A lone tryptophan lies among the exposed aromatic rings on the β-sheet of the target, cold shock-like protein CspA. The binder is a 75-residue minibinder. Every structure and every verdict on binding here comes from prediction, not measurement.

Target: MTTGVVKWFNLQKGYGFIQRSDKPNNDVFVHISALQEAGIHILNEGDKVSFDLSESKGKISATNLKLLNN

Starting binder: SPVDPDAVLLQVLAELRRRGVSPSVIREIRRRQEELIRSNVFRGMTREEVLDIFRAMSEDFIRRAAAAEAAAANQ

At the start, binder L36, V41, I53, A56 and M57 cover the target's W8, Y15 and F17. Around them, binder S39 hydrogen-bonds to the backbone of the target's N25–D27 loop, and salt bridges reach target K7, K13 and E45. Each step mutates the incumbent, the best design so far.

## Step 1: A56T/R64K

Taken as a pair, A56T/R64K appears to favor predicted binding. On helix 3, T56 keeps alanine's contacts with target W8 and K13 and also reaches N10, which gains a hydrogen bond from binder D60. K64 gives up arginine's salt bridge to target E45. Fuller packing beside the tryptophan may outweigh that loss, though neither mutation is tested alone. Both carry forward.

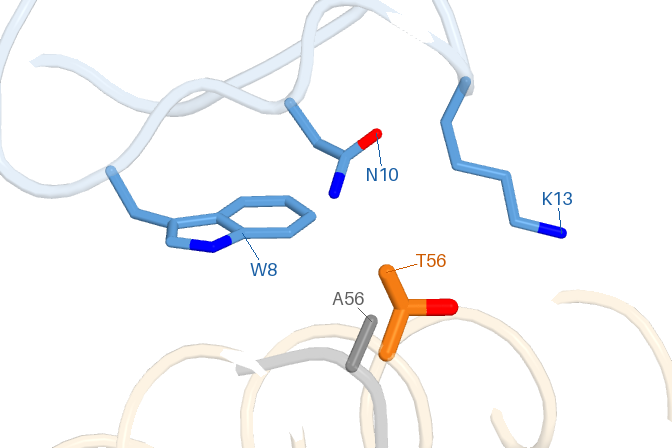
A56T beside target W8, N10 and K13, with the old side chain gray, the new one orange and target residues blue. Throughout, dashed lines are the polar contacts of just the one model drawn; the text goes by what most predictions agree on, which may be fewer bonds.

## Step 2: L36Y/D52Q

In the presence of L36Y/D52Q, modelled binding appears greatly diminished. On helix 2, Y36 still meets target F17 and hydrogen-bonds to W8, but leaves D27. Neutral Q52 trades the salt bridge with target K13 for a backbone hydrogen bond with Y15. Binder R32 and E35 lose their salt bridges too, so weaker charge pairing is a plausible cause.

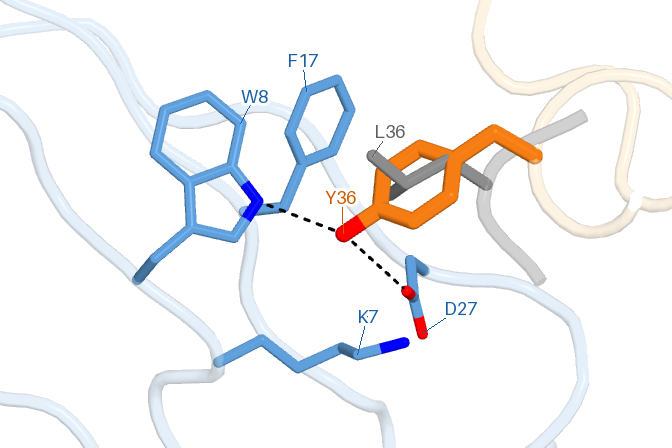
L36Y with target K7, W8, F17 and D27.

## Step 3: R38Y/K64S

According to the prediction, R38Y/K64S makes the binder far worse at holding the target. R38 and K64 only graze target N25 and E45, respectively, and the variant cannot be placed reliably. Such light contacts do not explain the drop.

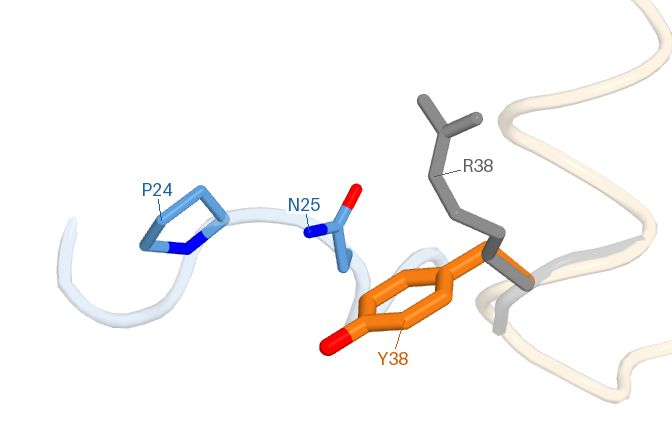
R38Y near target P24 and N25, with the variant overlaid on the earlier pose.

## Step 4: S39A/T56I

Taken together, S39A/T56I appears to strongly disfavor computed binding. Alanine lacks the hydroxyl that ties helix 2 to the target's N25–D27 backbone, and I56 touches target W8 but no longer N10 or K13. The binder shifts, leaving A39 in a backbone-to-backbone hydrogen bond with target I60 and breaking salt bridges to target K7 and E45. One or both hydroxyls probably help set the pose.

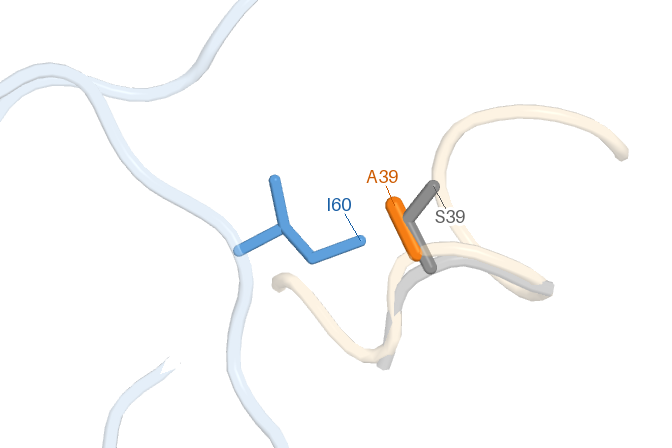
S39A near target I60, with the old binder overlaid on the new pose.

## Step 5: D52W

With D52W present, predicted binding appears sharply diminished. The helix 3 aspartate pairs with target K13, whereas the tryptophan variant finds no dependable placement. Lost charge, added bulk or both could be responsible.

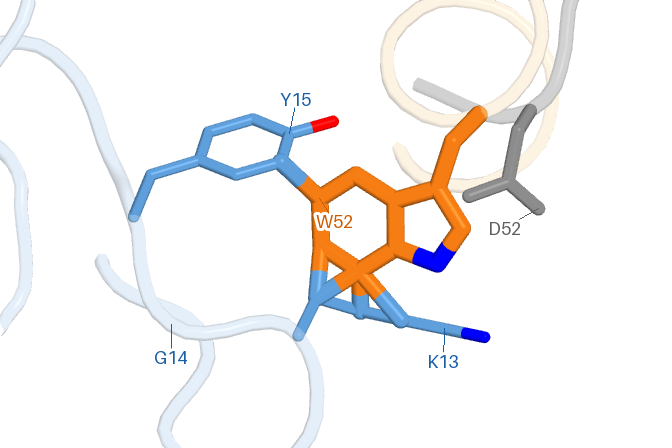
D52W with target K13, G14 and Y15.

## Step 6: M45F

According to the prediction, M45F makes the binder better at holding the target. In the loop between helices 2 and 3, methionine only brushes target K59, while phenylalanine rests against both K59 and F29. Binder V41 and F42 also gain contacts on the sheet. The ring likely extends the hydrophobic interface enough to offset polar contacts lost by binder R32 and S39. M45F joins the incumbent.

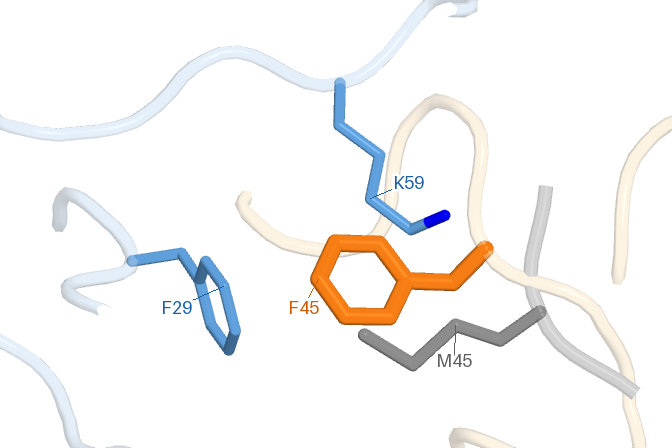
M45F with target F29 and K59.

## Step 7: R32I/D52E

As a pair, R32I/D52E appears to favor modelled binding. R32, by now scarcely reaching target E45, becomes an isoleucine lying against target K7. E52 keeps the salt bridge to target K13 and the hydrogen bond to Y15, and now also nestles against that tyrosine, presumably thanks to its extra methylene. Either mutation could supply the gain, and both carry forward.

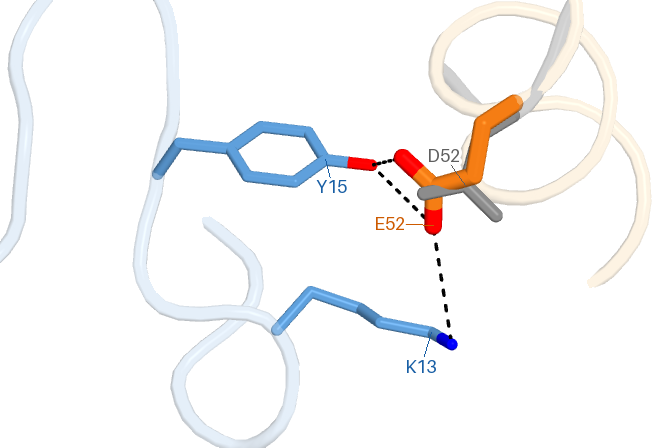
D52E with target K13 and Y15.

## Step 8: E35K/K64I

In the presence of E35K/K64I, computed binding appears diminished. Reversing the charge at 35 removes an acid near target D27 but sacrifices the salt bridge to K7. Binder K64 bridges to target E45 in the incumbent, while I64 has no lasting partner. Binder I32 and S39 also lose contacts, suggesting that helix 2 loosens.

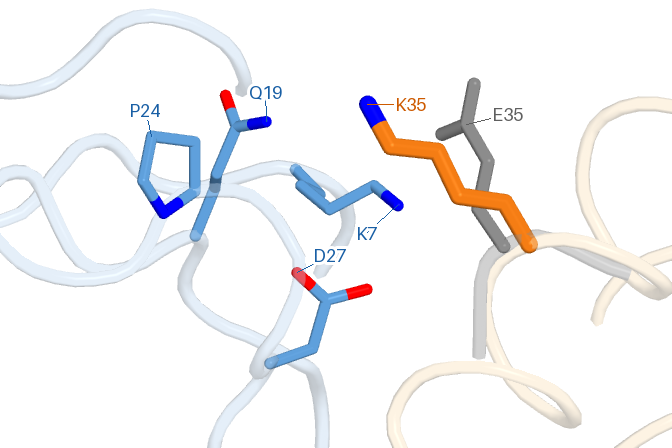
E35K with target K7, Q19, P24 and D27.

## Step 9: E49K/I53A

By prediction, E49K/I53A leaves the binder much worse at holding the target. On helix 3, E49 pairs with target K59, and I53 covers target Y15 and F17. The variant has no trustworthy pose, so charge repulsion and a gap over the rings remain inferences.

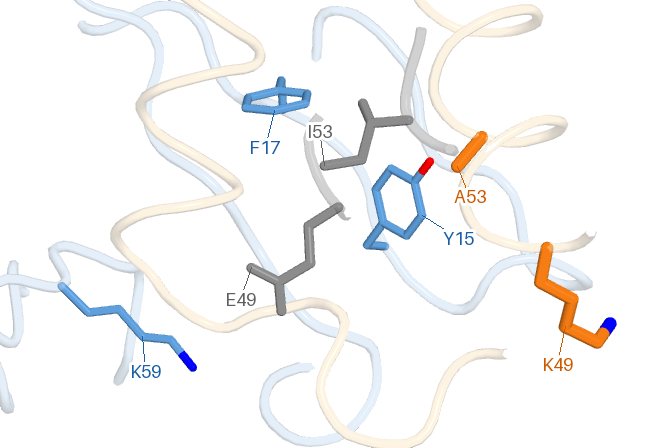
I53A and E49K with target Y15, F17 and K59.

## Step 10: R38F/V41L

Taken together, R38F/V41L appears to heavily disfavor predicted binding. F38, like arginine, only skims target N25. In the loop, L41 keeps target F17 but exchanges D27 for F29, and binder I32 leaves target K7. Leucine may fit less well than compact valine, but the contacts do not account for so large a loss.

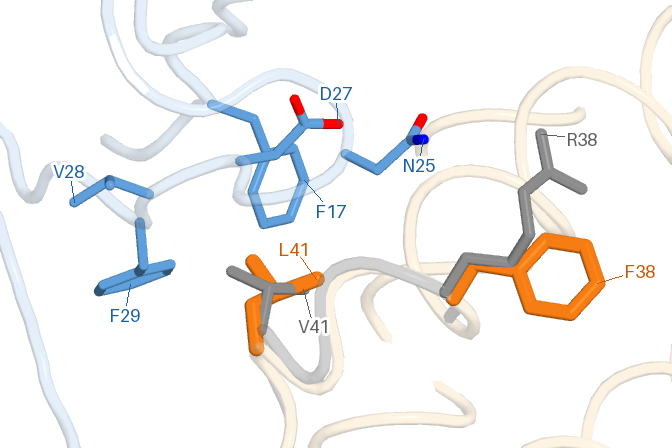
V41L and R38F with target F17, N25, D27, V28 and F29.

## Step 11: F42M/M57I

With F42M/M57I in place, modelled binding appears diminished. M42 retains the loop's contact with target F17. On helix 3, M57 spans target W8 and F17, whereas shorter, branched I57 reaches only W8. That lost reach may matter, as may the missing ring at 42 and hydrogen bonds lost by binder S39.

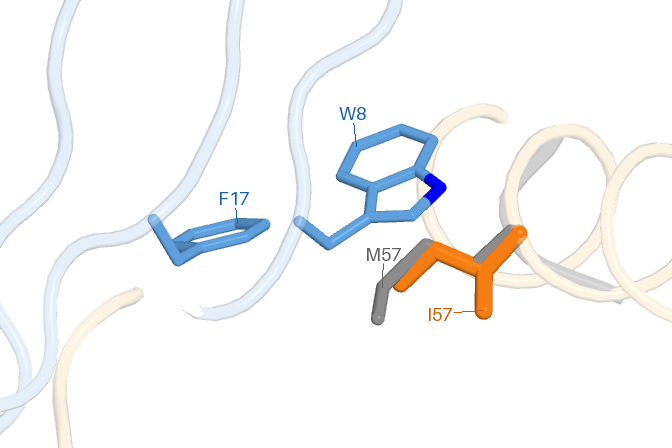
M57I with target W8 and F17.

## Step 12: E35K/G44V

According to the prediction, E35K/G44V makes the binder far worse at holding the target. K35 again forfeits the salt bridge to target K7, and binder I32 and S39 lose contacts as in step 8. V44 presses against target G58 and K59, which glycine only brushes. The deeper drop suggests that the binder's loop benefits from glycine's small size or flexibility.

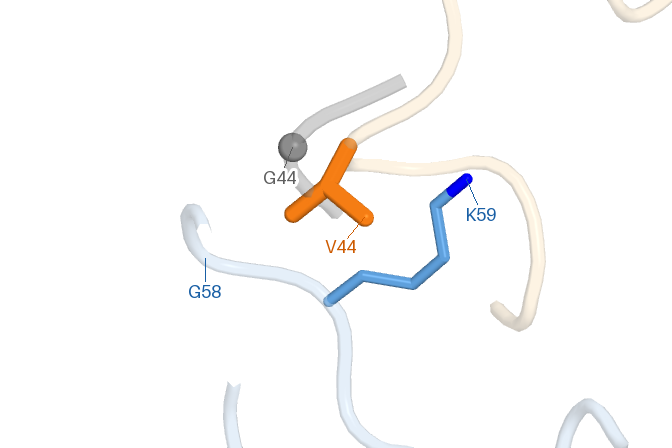
G44V with target G58 and K59.

## Step 13: V41T/R43K

Considered jointly, V41T/R43K appears to disfavor computed binding. K43 preserves the salt bridge to target E55. T41 stays on target F17 but replaces packing against D27 with a hydrogen bond to its backbone. Burying a hydroxyl beside the ring may cost more than that bond returns.

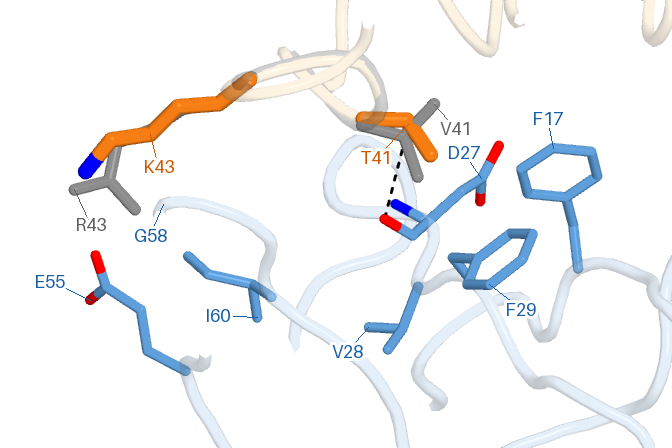
V41T and R43K with target F17, D27, V28, F29, E55, G58 and I60.

## Step 14: R43E/T56V

In the presence of R43E/T56V, predicted binding appears essentially unaffected. E43 loses the salt bridge to target E55. V56 loses a hydrogen bond to target Y15 but, being shaped like threonine, still meets W8, N10 and K13. Neither polar contact seems essential, unless the mutations offset each other. The incumbent stays.

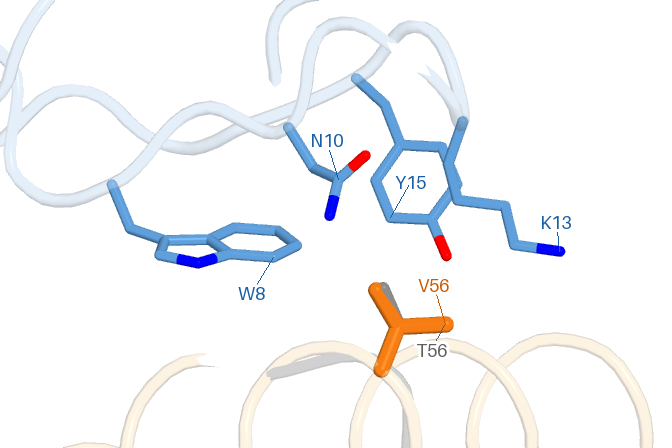
T56V with target W8, N10, K13 and Y15.

## Step 15: K64M

By prediction, K64M makes the binder no better or worse at holding the target. The salt bridge to target E45 disappears without a steady replacement, and binder I32 slips off target K7. Both contacts look dispensable, which points tentatively to E35K as the liability in step 8. K64 is retained.

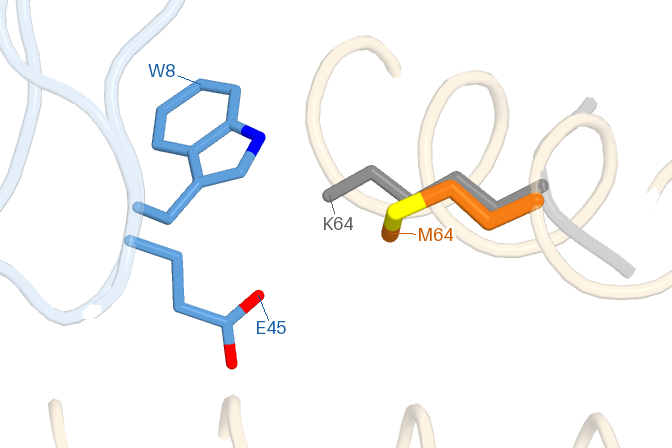
K64M with target W8 and E45.

## Step 16: R43K/F45V

Taken as a pair, R43K/F45V appears to strongly disfavor modelled binding. In the incumbent, R43 pairs with target E55 and F45 covers target F29 and K59. The variant's placement is uncertain. Since step 14 tolerates even a charge reversal at 43, losing the ring at 45 is the likelier cause.

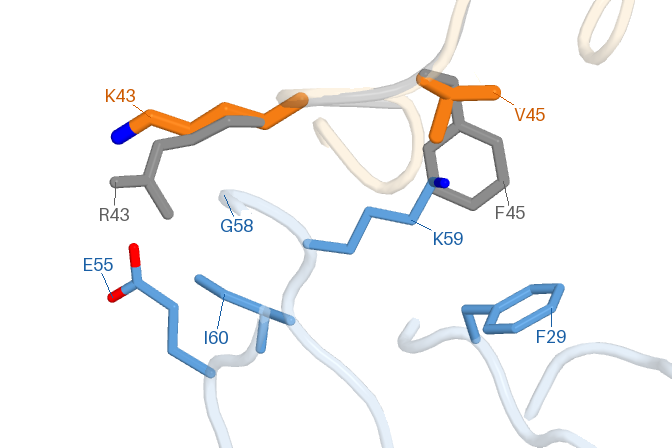
F45V and R43K overlaid on the earlier pose, with target F29, E55, G58, K59 and I60.

## What the target wants

The best design comes from step 7. It carries R32I/M45F/D52E/A56T/R64K, has a confidently modelled interface and is predicted to bind far better than the start.

Final binder: SPVDPDAVLLQVLAELRRRGVSPSVIREIRRIQEELIRSNVFRGFTREEVLEIFRTMSEDFIRKAAAAEAAAANQ

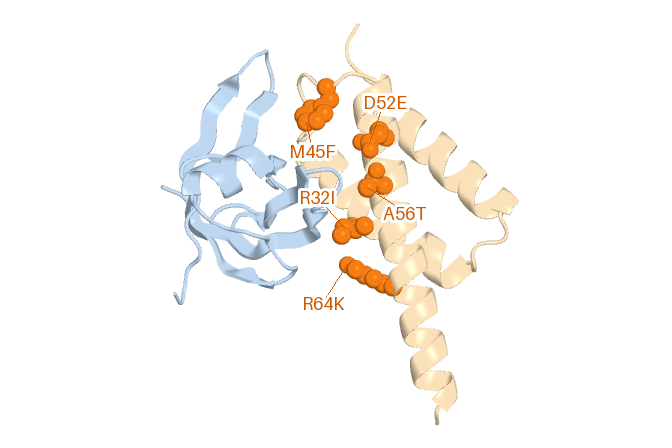
The final complex, with the target pale blue, the binder pale orange and side chains changed from the start as orange spheres.

The predictions favor hydrophobic cover over target W8, Y15, F17 and F29, supplied by binder L36, V41, F42, I53, M57 and F45, the last being the only gain traced to a single mutation. They also favor acids at binder 35, 49 and 52, facing target K7, K59 and K13. Serine at 39, glycine at 44 and a small β-branched residue at 56 seem to suit the site, though that evidence comes from paired mutations. Binder 43 and 64 look more permissive.

The predictions argue against tryptophan at binder 52 and, less directly, against lysines facing the target's lysines, aromatics at 36 or 38, a larger or polar residue at 41, and shrinking the side chains that cover the target's rings.